# Antibody Fv variants against an ABM domain-containing protein

Target, ABM domain-containing protein: MYTATFTFMPGEFDEAFYALDESIAQLTRAMPGYLGEESWTNASTGLVSNVYYWESMEALQALMKHPAHLDAKRQQARWLKGYQVVIAQVVSSYGDGGIEHPLAPRALANRGD

Starting Fv, with VH and VL each numbered sequentially: VH: EVQLVESGAEVKKPGSSVKVSCKASGDTFSKDAISWVRQAPGQGLEWMGGIWIVGDNKNYAQKFQGRVTITADESTSTAYMELSSLRSEDTAVYYCARIYLPEVVREGKGLGLDVWGQGTTVTVSS VL: QSALTQPASVSGSLGQSVTISCTGSSSDIGRHNSVSWYQQHPGKAPNLMIYDSNRASGVSNRFSGSKSGNTASLTISGLQAEDEADYYCSSIRINFYIVFGGGTKLTVL

A model of the two together, with the target as the first chain:
């Protein structure tokens, strides 16, 4: 499993942004190996952090190379004051089920059994 | 505990501009998002735009893009909305309203316009 | 026009329940956004009643909000004469871009 974390400072959004965001969301949710997402906004700083969960690097790369996603990436400067992306491999995932989470049904052992 | 008090009613000529003020009483003005919503006689609510001071950020509805300017003055806890090139169809009540922001917003949930100003009537007539 | 669709009017008798629907796209209702409901009496500013599944401070437990798919619903049980008003749904998108429904006039019979 892999995560992609997209942290950004929003600028001015318009209807073109929301239309593009909807298009990418529909594409992403239809892709094999997409596991879900979560979104966090820090009201003290204005930063938004979106975390996306993927079954494999191949699945994530299929989105990253998709022409619609590449087009969206080229336009980000219109709407964002800044951003950072981190892609990481998941070593372990577990929880008690006490919160809603995209990986709640997919516990990952730290190693083999 | 928070109140929003708007400026008084205005009568304007077509082609002119109007600037409505919205003064917040309370201690969270800079953390909240302030929105402007108008309502023409017999019509529904129409969002015009808003400002989030922490994010140094403004958004405008497409219909008003180029005619509306929203600003804020933190030292007086006051937001402003200026609408230019007025027409008769801009006759409406103009509300300011706030979104209370908790320190962290998860999934974009738990937000609403929880405090409203009393409304400012703007009449545009020739 | 409005990106959120509400019925123009609904009616119910005293003591009964009524539900007002609000339908939008997945980006308006079904994603990282807040759906809220406002009551407006004639000549008054709107009042926040419901934000997502929560009641605003001081709002009667006769008011409840729910969501299924791309449709949000406001349910008012035990209808009272004072409930006769206009009701608006709203979606607060990421970065505080706001969309309103066209409004629903509730008549209490």
């Amino acid at each position: 499993m892999y995560t992609a974390t997209f942290t950004f400072m929003p600028g001015e959004f318009d209807e073109a942004f929301y239309a593009l965001d909807e298009s990418i969301a529909q594409l992403t949710r239809a892709m094999p190996g997409y596991l879900g997402e979560e979104s966090w906004t820090n009201a003290s700083t204005g930063l938004v952090s979106n975390v996306y969960y993927w079954e494999s690097m191949e699945a994530l790369q299929a989105l990253m190379k998709h022409p619609a996603h590449l087009d969206a990436k080229r336009q980000q400067a219109r709407w964002l004051k800044g951003y950072q992306v981190v892609i990481a491999q998941v070593v372990s995932s577990y929880g008690d089920g006490g919160i809603e989470h995209p990986l709640a049904p997919r516990a990952l052992a730290n190693r083999g059994d | 505990e928070v109140q929003l008090v708007e400026s008084g009613a205005e009568v304007k000529k077509p082609g002119s501009s109007v600037k409505v003020s919205c003064k917040a009483s309370g201690d969270t003005f800079s953390k909240d998002a302030i929105s402007w919503v108008r309502q023409a006689p017999g019509q529904g609510l129409e969002w015009m735009g808003g400002i989030w001071i922490v994010g140094d950020n403004k958004n405008y509805a497409q219909k008003f893009q180029g005619r509306v300017t929203i600003t804020a003055d933190e030292s007086t806890s006051t937001a402003y909305m200026e609408l230019s090139s007025l027409r008769s169809e801009d006759t409406a009540v103009y509300y300011c309203a706030r979104i209370y922001l908790p320190e962290v917003v998860r999934e974009g949930k738990g937000l609403g316009l929880d405090v409203w100003g009393q409304g400012t009537t703007v009449t545009v007539s020739s | 026009q409005s990106a959120l669709t509400q019925p123009a009017s609904v009616s119910g008798s005293l003591g009964q329940s009524v539900t007002i629907s609000c339908t939008g796209s997945s980006s308006d209702i079904g994603r990282h956004n807040s759906v809220s409901w406002y009551q407006q009496h004639p000549g008054k500013a709107p009042n926040l009643m419901i934000y997502d599944s929560n009641r605003a401070s001081g709002v009667s437990n006769r008011f409840s909000g729910s969501k299924s798919g791309n449709t949000a619903s406001l349910t008012i049980s035990g209808l009272q004469a004072e409930d006769e008003a206009d009701y608006y749904c709203s979606s607060i998108r990421i970065n505080f871009y706001i969309v309103f429904g066209g409004g629903t006039k509730l008549t209490v019979l």

All structures and binding effects here are computed predictions, not experimental measurements.

## 1. VH Asn57→Leu + VH Asn59→Met + VH Pro102→Val

VH Asn57 and VH Asn59 hydrogen-bond to the backbone of target Pro10 and Phe13, respectively, while VH Pro102 grazes target Ala43. The predicted effect is strongly negative, so the starting design remains the running best. The variant cannot be placed reliably on the target, leaving no contacts to explain the loss.

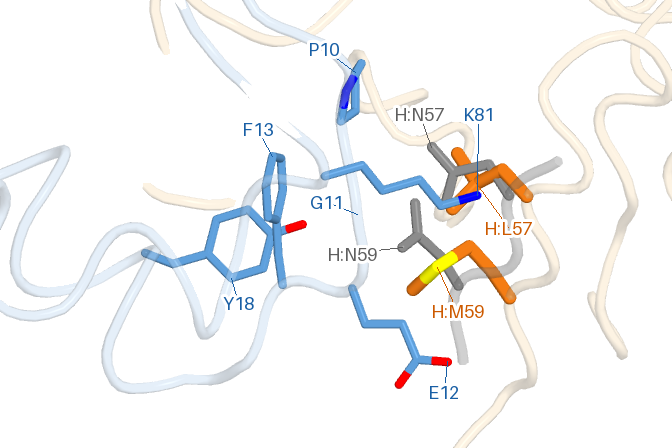
VH Asn57→Leu + VH Asn59→Met near target Pro10 and Phe13, with old side chains gray, new ones orange and target residues blue. The close-ups each come from a single predicted structure, whose polar contacts are dashed; some don't hold up in repeat predictions, and the text doesn't count them.

## 2. VH Glu107→Ser + VL Ile94→Leu + VL Tyr97→Arg

VH Glu107 pairs backbones with target Ser39, VL Ile94 contacts target Phe13 and Tyr18, and VL Tyr97 touches target Glu15 and Tyr18. This variant is a far poorer predicted binder and is dropped. VH Ser107 adds hydrogen bonds, but VL Leu94 loses the bond to target Tyr18 and VL Arg97 finds no lasting partner. The lost VL contacts probably outweigh the new bonds.

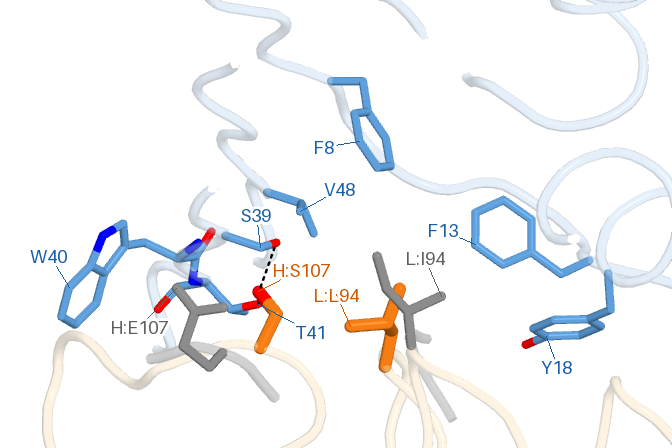
VH Glu107→Ser + VL Ile94→Leu with target Phe13, Tyr18, Ser39 and Thr41.

## 3. VH Gly55→Arg + VH Val105→Tyr + VH Glu107→Thr

The old residues bond through their backbones to target Lys81, Thr41 and Ser39, respectively, and VH Glu107 sits against target Glu38. Predicted binding is improved, making this the running best.

VH Arg55 meets target Met9 and Gly46, VH Tyr105 rests on target Thr41, and VH Thr107 hydrogen-bonds to target Ser39 and Thr41. Trading a repelled carboxylate for a small hydroxyl plausibly suits this strand, though no mutation is tested alone.

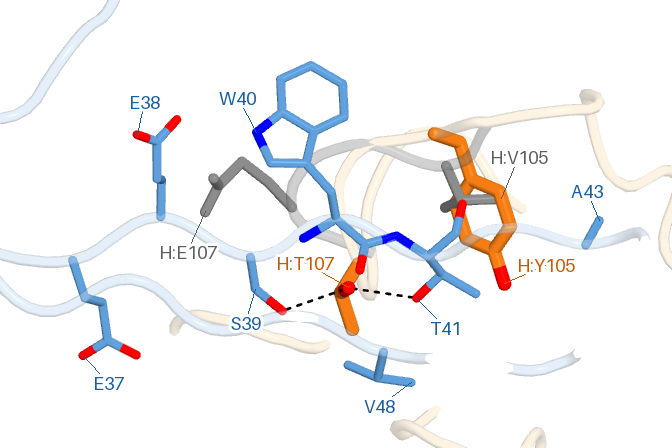
VH Glu107→Thr + VH Val105→Tyr along target Glu38, Ser39, Trp40 and Thr41.

## 4. VH Arg55→Leu + VH Arg106→Trp + VL Arg93→Gly

VH Arg55 contacts target Met9, Gly46 and Lys81, and VH Arg106 contacts target Trp40 and Glu100. VL Arg93 salt-bridges target Glu15 and leans on target Tyr18. A large predicted loss rules the variant out. Both VH replacements still pack but lose their hydrogen bonds, while VL Gly93 hardly reaches the target. Removing these polar links together may explain the drop.

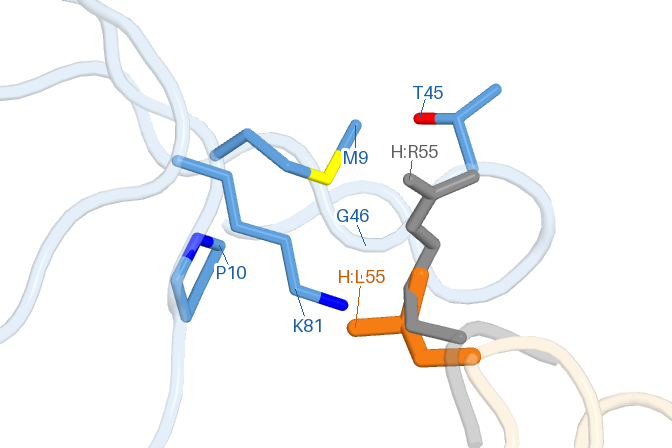
VH Arg55→Leu beside target Met9, Gly46 and Lys81.

## 5. VH Asp56→Gly + VL Ser26→Asp + VL Ser27→Thr

VH Asp56 has no stable contact, VL Ser26 hydrogen-bonds to Glu22 and Gln26 on a target helix, and VL Ser27 touches target Glu22. Predicted binding is essentially unchanged, and the running best stays. VL Asp26 keeps the bond to target Gln26, perhaps offsetting its like charge beside target Glu22. The other replacements make little or no contact.

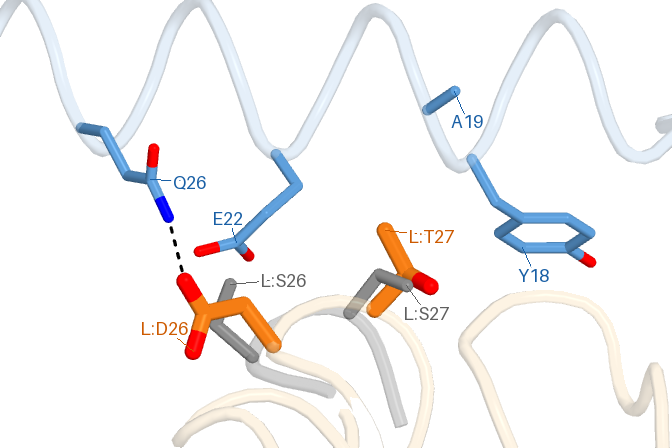
VL Ser26→Asp + VL Ser27→Thr near target Tyr18, Glu22 and Gln26.

## 6. VL Ser27→Thr + VL Ile94→Leu

VL Ser27 lies against target Glu22, and VL Ile94 sits among target Phe8, Phe13 and Tyr18. The predicted effect is about neutral, and neither mutation is kept. VL Thr27 shifts to target Tyr18, while VL Leu94 contacts target Phe8, Phe13 and Phe17. This aromatic patch appears to accept either branched hydrophobic side chain.

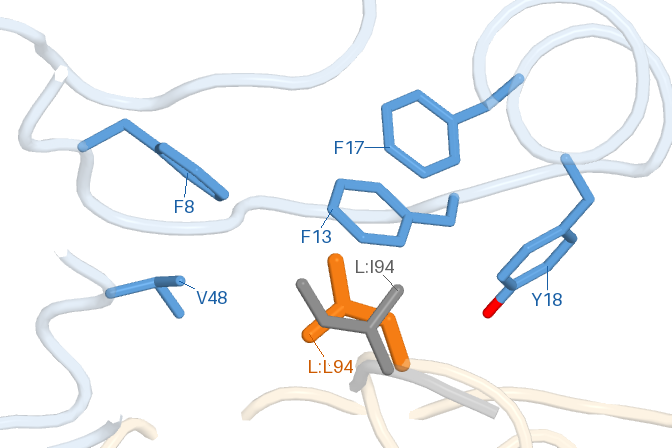
VL Ile94→Leu among target Phe8, Phe13, Phe17 and Tyr18.

## 7. VL Ser26→Asp + VL Asn33→Lys

VL Ser26 bonds to target Glu22 and Gln26, whereas VL Asn33 has no regular partner. The pair is expected neither to help nor to hurt and is set aside. VL Lys33 stays unengaged. VL Asp26 salt-bridges target Arg29 but remains near target Glu22, so attraction and repulsion may cancel.

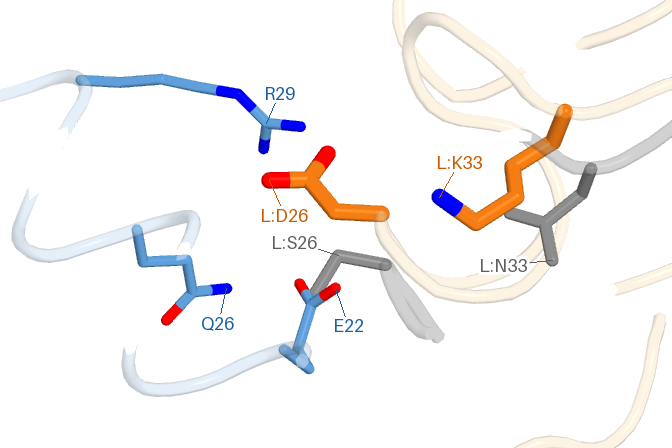
VL Ser26→Asp + VL Asn33→Lys with target Glu22, Gln26 and Arg29.

## 8. VH Gly108→Tyr + VL Ser26→Asp

VH Gly108 makes no persistent contact, and VL Ser26 holds target Glu22 and Gln26. Predicted binding is reduced, so the running best stands. VH Tyr108 finds no partner, and VL Asp26 pairs with target Arg29. Elsewhere, hydrogen bonds change, including loss of the one from VL His32 to target Glu37. A shifted pose may contribute, but the cause is unclear.

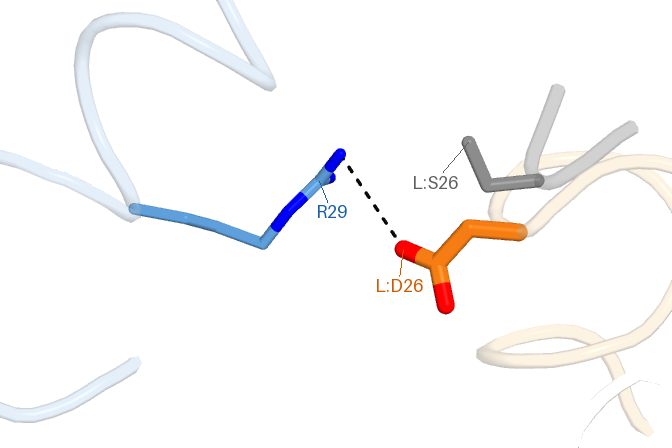
VL Ser26→Asp near target Arg29, with the old binder overlaid on the new pose.

## 9. VL Ser26→Asp + VL Ser27→Thr + VL Ile94→Leu

Both VL serines touch target Glu22, VL Ser26 also reaches target Gln26, and VL Ile94 occupies the aromatic patch. There is no clear predicted gain or loss, and nothing carries forward. VL Asp26 retains the bond to target Gln26, VL Thr27 only skims the helix, and VL Leu94 meets target Phe8, Phe13 and Val48. Preserved hydrophobic packing probably explains the tolerance.

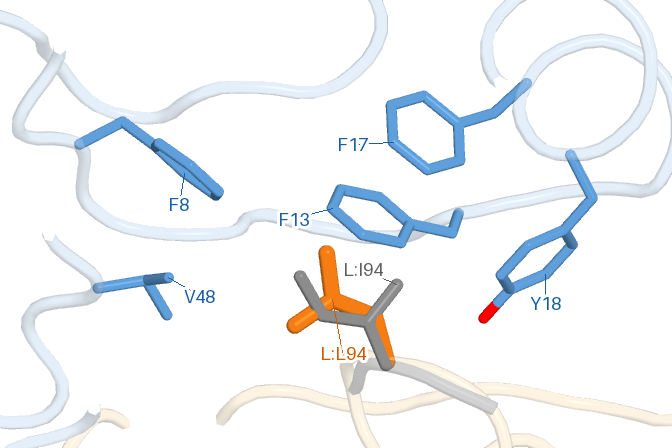
VL Ile94→Leu with target Phe8, Phe13 and Val48.

## 10. VH Asn57→Met + VH Gly108→Tyr + VL Asn33→Lys

VH Asn57 hydrogen-bonds to target Pro10 and Lys81 and touches target Gly11; the other two lack steady partners. The variant is a better predicted binder and becomes the running best.

VH Met57 keeps only the contact with target Gly11, VH Tyr108 rests on target Ser39, and VL Lys33 brushes target Glu22. VH Lys109 gains a salt bridge to target Glu100. Extra strand packing may help, though the contrast with variant 8 suggests that VH Tyr108 depends on its accompanying mutations.

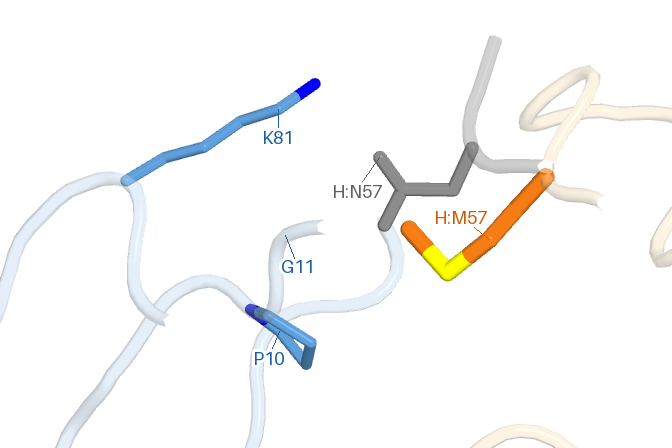
VH Asn57→Met near target Pro10, Gly11 and Lys81.

## 11. VH Lys109→Gly + VL Ser26→Asp

VH Lys109 salt-bridges target Glu100, and VL Ser26 now lies against target Glu22 and Gln26. The result is a large predicted gain, and both mutations join the running best.

VH Gly109 has no lasting contact. VL Asp26 salt-bridges target Arg29 and fits against target Ala25 and Gln26, while VH Arg55 gains bonds to the backbone of target Ala43 and Ser44. Earlier variants with VL Asp26 bring no predicted gain, so glycine's flexibility or the mutations from variant 10 may allow a better overall fit.

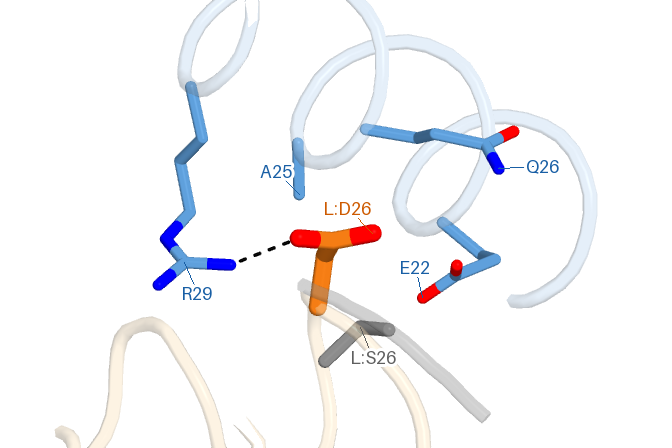
VL Ser26→Asp with target Glu22, Ala25, Gln26 and Arg29, the old binder superimposed on the new pose.

## 12. VH Arg106→Asn + VL Arg93→Tyr + VL Tyr97→Ile

VH Arg106 rests on target Trp40, both VL residues touch target Tyr18, and VL Tyr97 hydrogen-bonds to target Glu15. These mutations are expected to hurt badly and are discarded. VH Asn106 and VL Ile97 keep their packing, but VL Tyr93 disengages and isoleucine has no hydroxyl to offer target Glu15. As in variants 2 and 4, lost contacts on this helix may be responsible.

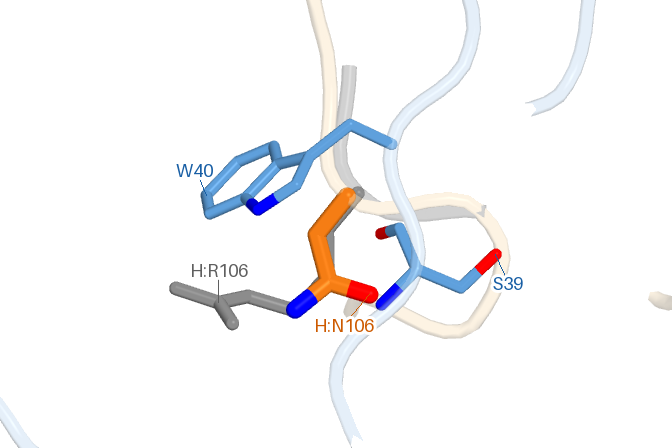
VH Arg106→Asn beside target Ser39 and Trp40.

## 13. VH Trp52→Leu + VH Tyr105→Val + VL Asp26→Ser

Both VH aromatics touch target Ala43, VH Tyr105 also covers target Thr41, and VL Asp26 pairs with target Arg29. Predicted binding is sharply reduced, leaving the running best in place. VH Leu52 scarcely reaches target Ala43, VH Val105 keeps only its backbone bond, and VL Ser26 cannot form the salt bridge. Smaller side chains and the missing charge could both contribute.

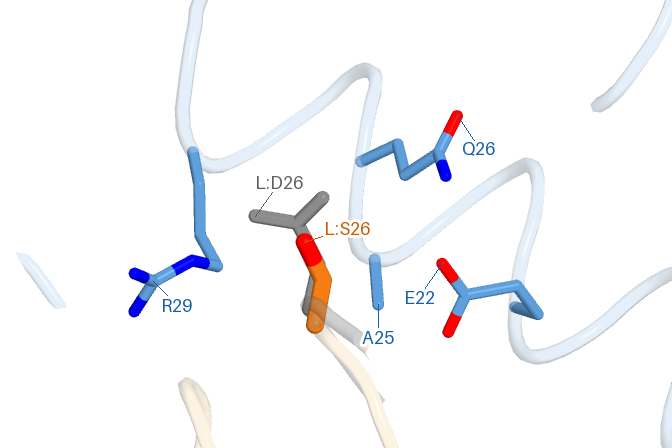
VL Asp26→Ser near target Glu22, Ala25, Gln26 and Arg29.

## 14. VL Asp26→Ser + VL Arg31→Ser + VL Asn95→Phe

VL Asp26 salt-bridges target Arg29, VL Arg31 does likewise with target Asp21 and Glu37, and VL Asn95 bonds to the backbone of target Gly11. The variant is rejected with a large predicted loss. VL Ser26 disengages, VL Ser31 hydrogen-bonds to target Arg29, and VL Phe95 nestles among target Phe8, Pro10, Phe13 and Val48. The added packing apparently cannot replace the lost polar interactions.

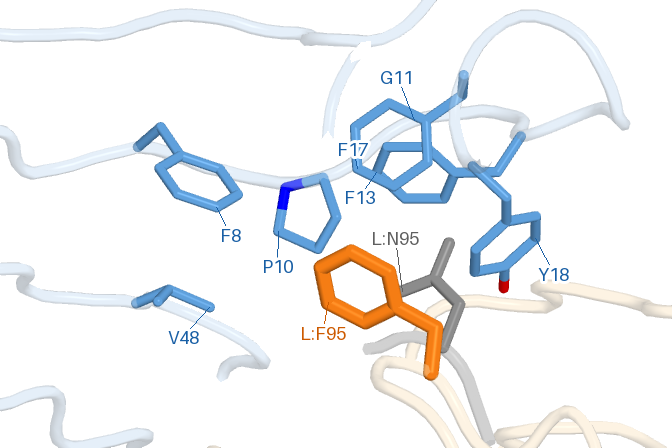
VL Asn95→Phe among target Phe8, Pro10, Gly11, Phe13 and Val48.

## 15. VH Trp52→Phe + VH Met57→Ile + VL Asp26→Ser

VH Trp52 contacts target Ala43, VH Met57 grazes target Pro10 and Gly11, and VL Asp26 pairs with target Arg29. The predicted effect is negative, and the running best holds. VH Ile57 lies against target Gly11 and Glu12, but VH Phe52 makes only faint contact and VL Ser26 packs without a salt bridge. Those losses, shared with variant 13, may account for the result.

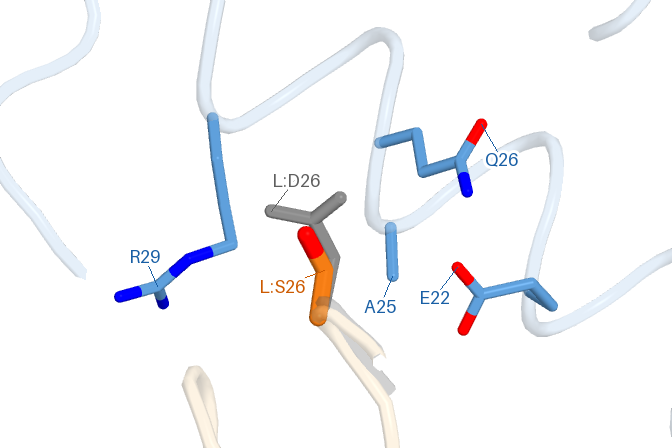
VL Asp26→Ser alongside target Ala25, Gln26 and Arg29.

## What the predictions favor

The best design is variant 11: VH: EVQLVESGAEVKKPGSSVKVSCKASGDTFSKDAISWVRQAPGQGLEWMGGIWIVRDMKNYAQKFQGRVTITADESTSTAYMELSSLRSEDTAVYYCARIYLPEVYRTYGGLGLDVWGQGTTVTVSS VL: QSALTQPASVSGSLGQSVTISCTGSDSDIGRHKSVSWYQQHPGKAPNLMIYDSNRASGVSNRFSGSKSGNTASLTISGLQAEDEADYYCSSIRINFYIVFGGGTKLTVL

It is a far better predicted binder than the start and carries VH Gly55→Arg + VH Asn57→Met + VH Val105→Tyr + VH Glu107→Thr + VH Gly108→Tyr + VH Lys109→Gly + VL Ser26→Asp + VL Asn33→Lys. These arrive in groups, so their individual contributions remain uncertain.

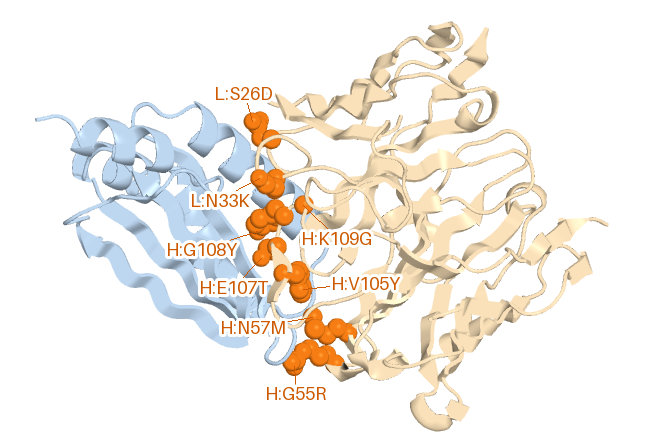
The final complex, with the target pale blue, the binder pale orange and side chains that differ from the start as orange spheres.

Along target Ser39 to Ala43, the predictions favor backbone pairing by VH Glu103, VH Tyr105 and VH Thr107, with a small hydroxyl side chain in place of an acid at VH 107. Large aromatics at VH 52, 105 and 108 cover this stretch, and the long, polar VH Arg55 bonds to the adjoining target loop. Glycine at VH 109 suits this combination despite costing a salt bridge.

On the target's helical face, they favor complementary charges: VL Asp26 for target Arg29, given the other retained mutations, and VL Arg31 for target Asp21 and nearby Glu37. VL Lys33 also pairs with target Glu100. The aromatic patch takes a branched hydrophobic residue at VL 94, beside the hydrogen-bonding amide of VL Asn95. VL Arg93 and VL Tyr97 hold target Tyr18, with the VL tyrosine also bonding to target Glu15.

The predictions disfavor combinations that replace VL Arg93 or VL Tyr97, shrink VH Trp52, or trade the VL salt bridges for hydrophobic packing. Making VH 57 and 59 both hydrophobic while replacing VH Pro102 is also best avoided.